An exposed tyrosine, sharing a face of strands with a leucine and a threonine, was the most distinctive residue of the site on this target, a PEGA domain-containing protein from unclassified Acidobacteriota. The binder was a 115-residue nanobody. All structures and effects on binding described here came from a prediction model, and none from a laboratory test.

Target sequence: MKLSPRLALAVLPALVLAVGGCRQHAWDGECDAVVLNTSQCAVTVFVDGWEAVTVEPDRTRTVDNIGSGRHILESKDPTGRLLERRYIELRGGEDYYWHIDSCAPQ

Starting nanobody: QVQLVESGGGLVQAGGSLRLSCAASGFTFKHAFVYWYRQAPGKEREWVAAIAIRRDYTEYADSVKGRFTISRDNAKNTVYLQMNSLKPEDTAVYYCYVDLDKEYWGQGTQVTVSA

Predicted starting complex, target first:
């Protein structure tokens, strides 16, 4: 009498979902940073050390496709002075809204 | 074609209320905002409030927080500014504004708050 080998049920770990980024969730699931500048100065925004956009007074700009996970956002005035540094973490499909209403270092 | 038309301005006594409307159509940008600005005689234009059209997000100037409420009705393509506890310093022409490929301004509606 021959015993049939048991088929092991392969359970895929959720680690694939834990890597989850905008690329893995949805196809409108880009992680964007949306910068509203109601201050009186132009503000340059940096994402992970890279210059991304300069936002003039009373303007709104989007930095598309910054990726999921941890980011360092920085804002600088026209003289290059650091105004604010933020440490953020985004889930896939999550947008970040940043309202800048002051030209003073935070 | 972007169109912005304000209405609802008028004369009101201090402590009173007004509701402004901005008919705002001709754009479908994902992150579009409608802003309210105001300008009093002899003063620079001042931001008042902003609302995202396609997301649940609002912001207010400190001078109006707790007194003004911005809202929208997307079925009517209309943004509202409910102004309560009005003060004489709220006297201004109120403009709605959209920043897209360029800056679009409405013609303005006068709000006058008497002491």
């Amino acid at each position: 009498m021959k015993l049939s080998p048991r088929l092991a049920l392969a359970v895929l770990p959720a680690l694939v979902l834990a890597v989850g980024g905008c690329r893995q969730h949805a196809w409108d699931g880009e992680c964007d940073a949306v910068v509203l500048n109601t201050s009186q100065c132009a503000v340059t925004v940096f994402v992970d050390g890279w210059e991304a956009v300069t936002v003039e007074p009373d303007r709104t700009r989007t930095v598309d496709n910054i990726g999921s996970g941890r980011h360092i956002l920085e804002s600088k005035d026209p003289t290059g002075r650091l105004l604010e540094r933020r440490y953020i973490e985004l889930r896939g499909g999550e947008d970040y809204y940043w309202h800048i209403d002051s030209c003073a270092p935070q | 074609q972007v169109q912005l038309v304000e209405s609802g301005g008028g004369l009101v006594q201090a402590g009173g209320s007004l509701r402004l409307s901005c008919a705002a159509s001709g754009f479908t940008f994902k992150h579009a905002f409608v802003y309210w600005y105001r300008q009093a005689p002899g003063k620079e234009r001042e931001w008042v409030a902003a609302i995202a059209i396609r997301r649940d997000y609002t912001e207010y100037a400190d001078s109006v927080k707790g007194r003004f409420t911005i809202s929208r009705d997307n079925a009517k393509n209309t943004v509202y500014l409910q102004m309560n506890s009005l003060k004489p310093e709220d006297t201004a022409v109120y403009y709605c504004y959209v920043d897209l490929d360029k800056e679009y301004w409405g013609q303005g509606t006068q709000v006058t708050v008497s002491a």

Numbering runs sequentially along each chain, without an antibody scheme. Both chains had a Y97. In the starting model, binder F33 and Y57 lay against target L36 and Y97, while binder Y35 hydrogen-bonded to target T60. Around this center, binder K30 paired with target D32, binder R55 with target D95, and binder D99 with target R59 and R61. Each design added mutations to the reference, the best binder up to that point.

With Y57R in CDR2 and Y97F in CDR3, the binder was predicted to fall far short of the starting reference. The model found no reliable pose. Arginine put a charge where a ring had covered target L36 and Y97, and phenylalanine lacked the hydroxyl that presumably bonded to the backbone of target D58. Either could have been responsible.

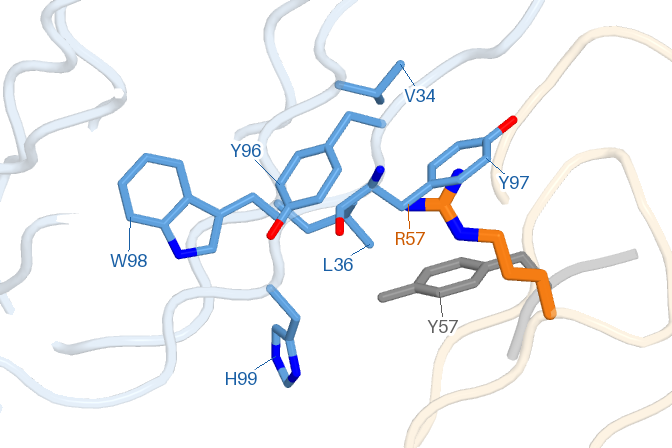
Y57R is laid onto the earlier pose near target L36, Y97 and H99, with the old side chain gray, the new one orange and target residues blue. The close-ups each come from a single predicted structure, whose polar contacts are dashed; the text goes by what most predictions agree on, which may be fewer bonds.

Once R55S and Y57F in CDR2 and K102G and E103R in CDR3 were introduced, the binder was predicted to bind more tightly, and this design became the reference. Binder S55 gave up the salt bridge to target D95 but hydrogen-bonded to target Y97. Binder F57 kept the old contacts with target L36 and Y97, so these needed no hydroxyl. Binder R103 reached the backbone of target P57 with a hydrogen bond, despite the like charge of target R59 nearby, while position 102 only grazed R59 before and after. No single mutation could be credited.

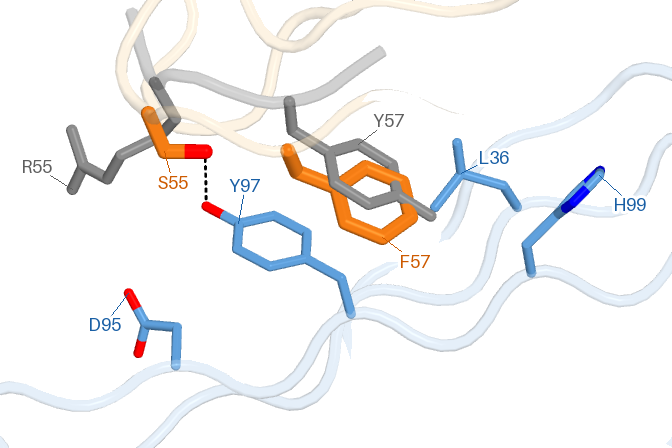
Y57F and R55S are shown with target L36, D95, Y97 and H99.

Through F33V in CDR1, predicted affinity rose sharply, and the mutation was carried forward. Phenylalanine had touched target V34, L36, T60 and Y97, whereas valine touched only L36 and T60. Binder H31 now leaned on target D32 and binder A52 on target Y97, although binder S55 lost its hydrogen bond. A compact hydrophobic side chain probably let its neighbors settle closer.

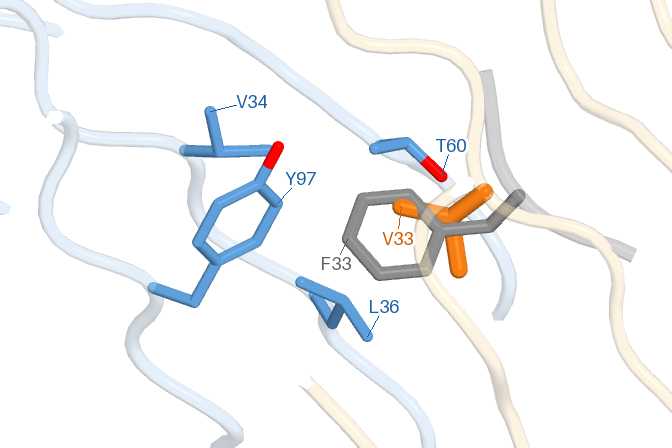
F33V is shown with target V34, L36, T60 and Y97.

Following E59H in CDR2 and Y97K in CDR3, the binder was expected to bind far less tightly, and the reference stood. Binder H59 hydrogen-bonded to target H99. Binder K97 still bonded to the backbone of target D58 but lacked the ring's snug contact with that residue. Elsewhere, binder D99 lost its salt bridge to target R61 and binder V33 left target T60. New contacts, including a bond from binder R103 to the D58 backbone, apparently did not compensate.

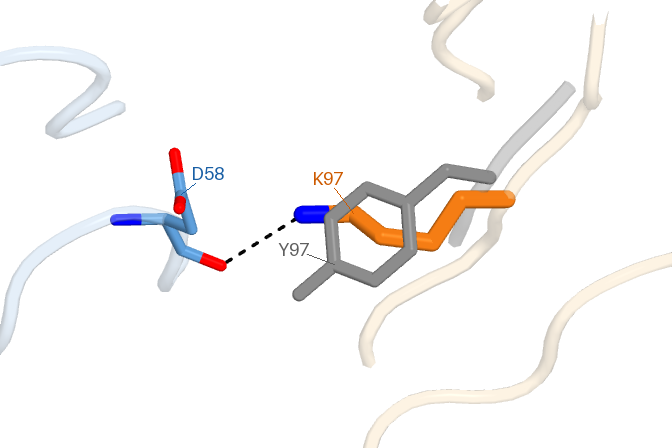
Y97K is shown with target D58.

The next design carried F57L in CDR2. Its predicted affinity was much worse, and it had no dependable pose. Leucine is hydrophobic too, so the flat face of the ring was probably what suited target L36 and Y97.

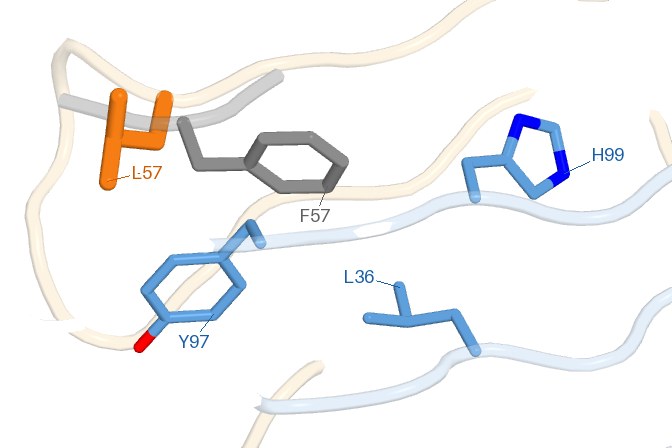
F57L is shown with target L36, Y97 and H99.

For V33M in CDR1 with F57S in CDR2, the model flagged a large loss of affinity. Binder M33 reached target V34 and Y97 as well as L36 and T60, much as the original phenylalanine had. Binder S57 still touched target Y97 but no longer covered L36, and binder Y35 and Y97 lost close contact with target T38 and D58, respectively. Both renewed crowding and the missing ring were plausible causes.

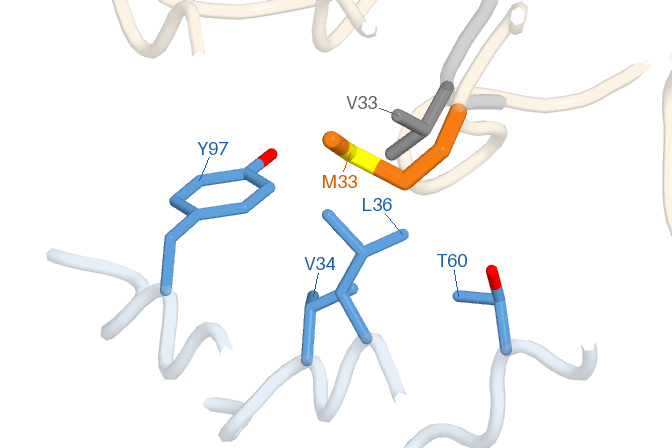
V33M is shown with target V34, L36, T60 and Y97.

With Y35W in CDR1 and R103Q in CDR3, the binder was predicted to underperform the reference. Binder W35 spread onto target D58 and R59 but lost the hydrogen bond to T60, and binder V33 shifted from target T60 toward Y97. Binder Q103 removed the like-charge pairing with target R59, along with the bond to the backbone of P57. This design could not separate the effects.

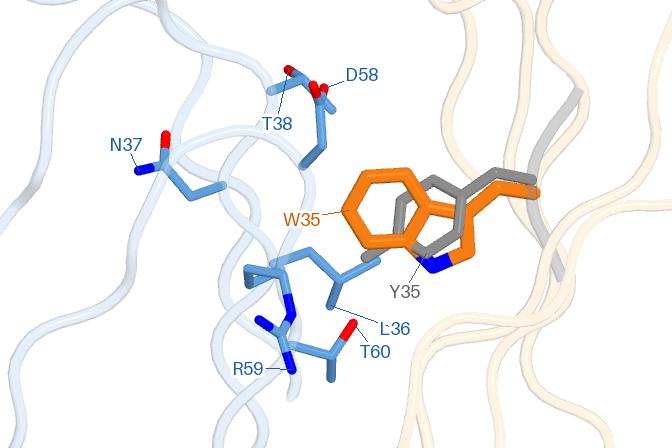
Y35W is shown with target L36, T38, D58, R59 and T60.

Once V33A in CDR1, A52G and E59S in CDR2, and D99E in CDR3 were combined, predicted binding was far looser, with no trustworthy pose. The shortened side chains offered less surface to target L36, T60, Y97 and H99. Glutamate kept the charge at binder position 99 but lengthened its reach, which might have disturbed the pairing with target R59 and R61.

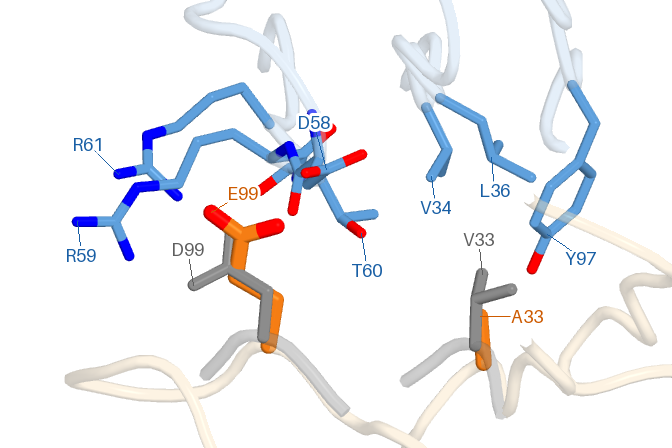
D99E and V33A are laid onto the earlier pose near target L36, R59, T60 and R61.

Through V33I and Y35F in CDR1, together with D99E and R103D in CDR3, computed affinity fell steeply, and the pose was again uncertain. Isoleucine added bulk beside target L36, phenylalanine removed the hydroxyl facing target T60, and aspartate could not replace arginine as a donor to the backbone of target P57. D99E recurred here, but neither design isolated it.

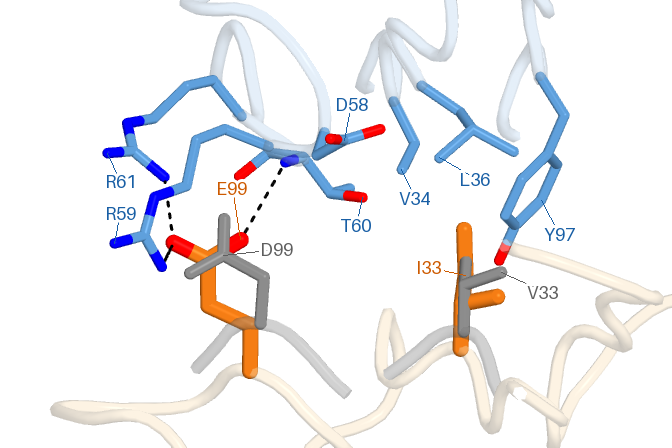
D99E and V33I are shown with target L36, R59, T60 and R61.

Following D56S in CDR2, the binder was expected to bind about as tightly as the reference, which was retained. Neither side chain made lasting contact with the target, consistent with a position outside the working interface.

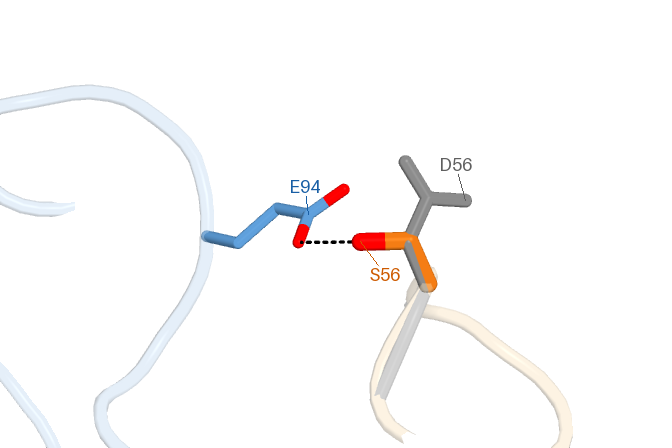
D56S is shown with target E94.

Another design paired F29N and K30R in CDR1. Predicted affinity improved, and it became the reference. Binder R30 kept the salt bridge that lysine had made with target D32, position 29 stayed off the target, and binder V33 gained contact with target Y97. Arginine may have engaged the carboxylate better, or N29 may have altered the loop, but the contacts did not settle the cause.

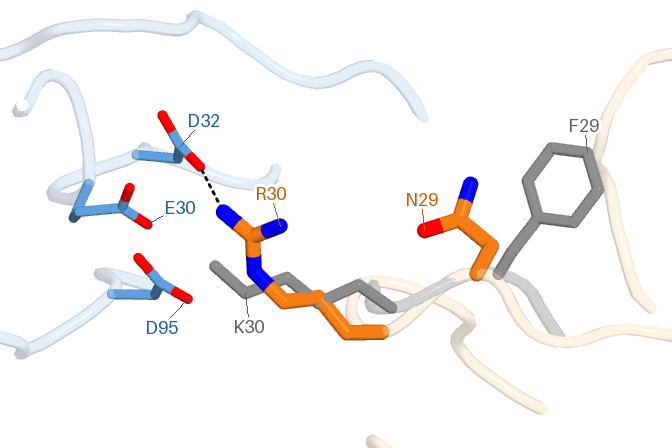
K30R and F29N are shown with target E30, D32 and D95.

For H31S in CDR1 with A50V, A52F and S55L in CDR2, the model flagged a large affinity loss and gave no convincing pose. Binder H31 had hydrogen-bonded to target D32 and D95 while resting on V34 and T62, a span serine could hardly cover. The other mutations added bulk near target L36 and Y97, where there may have been little room.

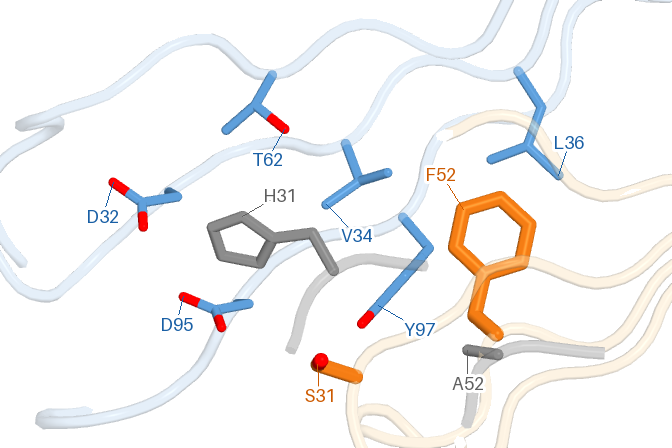
H31S and A52F are laid onto the earlier pose near target D32, V34, D95 and Y97.

With Y35L in CDR1, E59D in CDR2, and D99R and R103K in CDR3, the binder was predicted to trail the reference by a wide margin. Binder R99 set a positive charge beside target R59, forfeiting the salt bridges to R59 and R61 and the bond to the T60 backbone. Binder L35 kept only target L36, binder K103 made no sustained contact, and binder V33 came away from target L36 and T60. Binder D59 preserved the bond to target H99. The charge reversal was a likely contributor, though it was not tested alone.

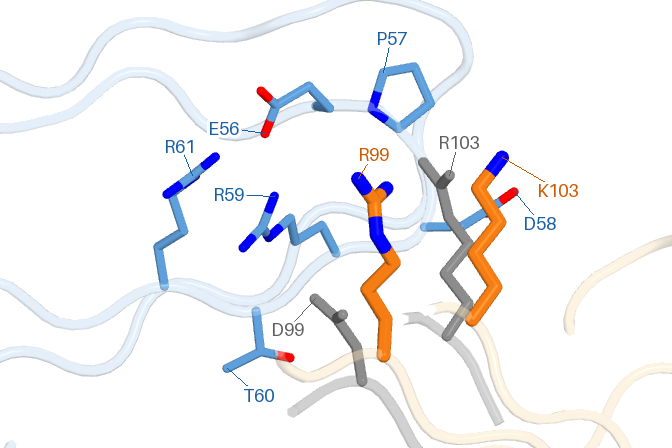
D99R and R103K are shown with target P57, R59, T60 and R61.

Once Y35W in CDR1 was made by itself, the binder was predicted to bind more loosely. As before, tryptophan added contact with target D58 and R59 while losing the hydrogen bond to T60. Binder V33, W47 and R103 also lost their hold on target T60, D101 and P57, respectively. The larger ring seemed to displace its neighbors, and it could account for a loss without R103Q.

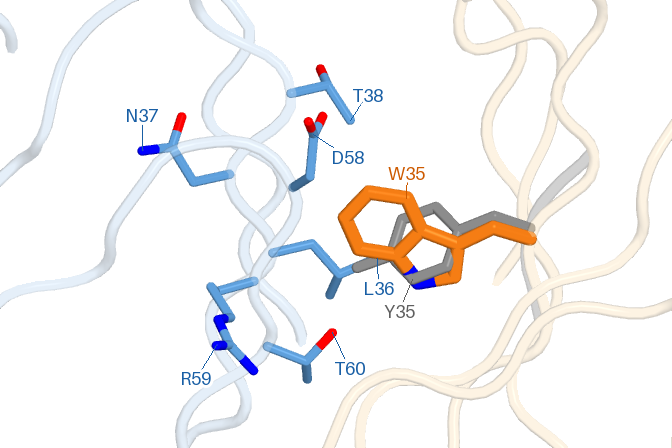
Y35W is shown with target L36, T38, D58, R59 and T60.

Through V33N in CDR1, predicted affinity dropped heavily, and no reliable pose emerged. Asparagine is close to valine in size, but it offered a polar amide to the largely nonpolar patch of target L36, T60 and Y97. Being small was apparently not enough.

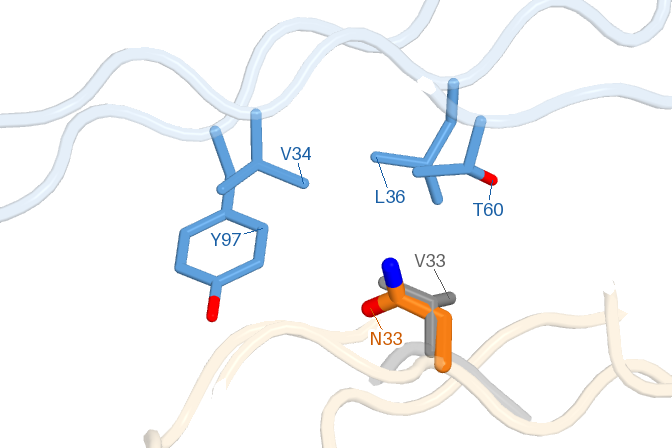
V33N is shown with target V34, L36, T60 and Y97.

Following F57V in CDR2 and Y97W in CDR3, the binder was expected to bind far less tightly, and its placement was uncertain. Valine removed the ring over target L36 and Y97, echoing F57L, while tryptophan changed the size and donor position of the group facing target D58. Their shares of the loss remained unknown.

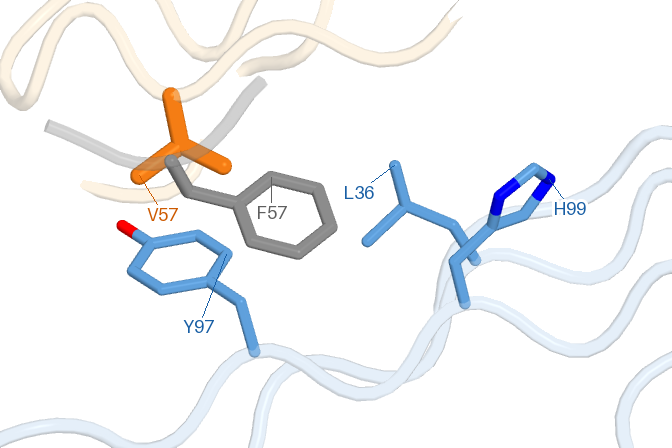
F57V is shown with target L36, Y97 and H99.

The next design carried Y97V in CDR3. Its predicted affinity was much worse. Valine lost the bond to the backbone of target D58 and made no lasting contact of its own, while binder V33, Y35 and W47 slipped from target T60, T38 and D101, respectively. Tyrosine probably helped seat this whole side of the interface. Since the Y97K design had kept the bond and still fared poorly, the ring may have mattered too.

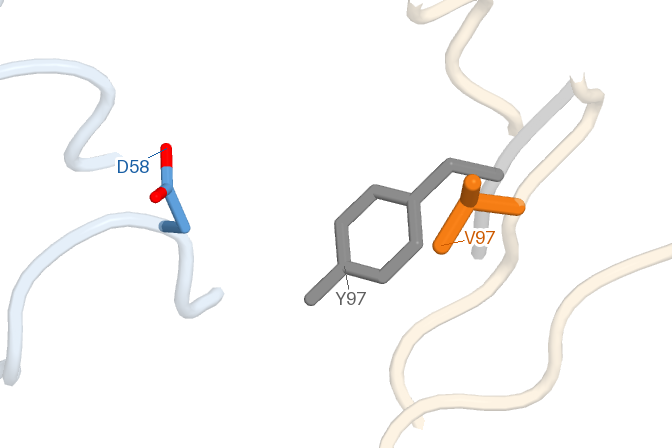
Y97V is shown with target D58.

The best design overall carried F29N, K30R, F33V, R55S, Y57F, K102G and E103R. It was predicted to bind far better than the start, with a confidently modelled interface.

Final nanobody: QVQLVESGGGLVQAGGSLRLSCAASGFTNRHAVVYWYRQAPGKEREWVAAIAIRSDFTEYADSVKGRFTISRDNAKNTVYLQMNSLKPEDTAVYYCYVDLDGRYWGQGTQVTVSA

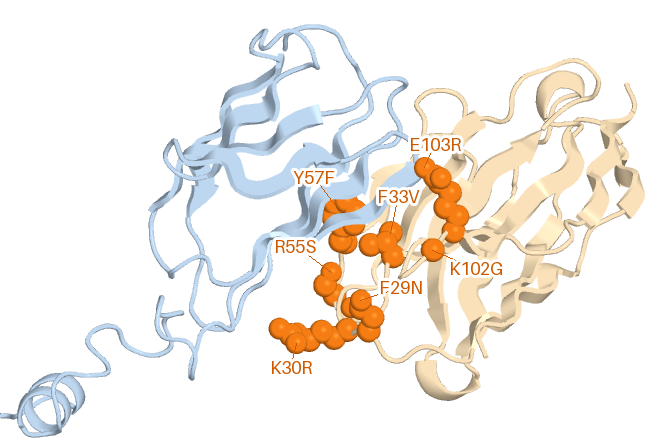
The whole final complex is shown with the target pale blue, the binder pale orange and the side chains that differ from the start as orange spheres.

For this target, the predictions favored a close hydrophobic fit over its L36, T60 and Y97, supplied by a compact valine at binder position 33 and an aromatic ring at 57. They favored tyrosine at binder positions 35 and 97, bonding to target T60 and the D58 backbone. Single mutations supported each of these choices. With less direct evidence, they favored binder R30 and H31 at target D32, small residues at binder 52 and 55, binder D99 at target R59 and R61, and binder R103 at the backbone of target P57. Binder Y37 and W47 in the framework and E59 in CDR2 completed the interface at target D58, T38 and H99, while binder position 56 tolerated serine. The predictions argued against a bulky or polar residue at binder 33, a nonaromatic one at 57, tryptophan at 35, replacing the tyrosine at 97 and, more tentatively, a positive charge at 99.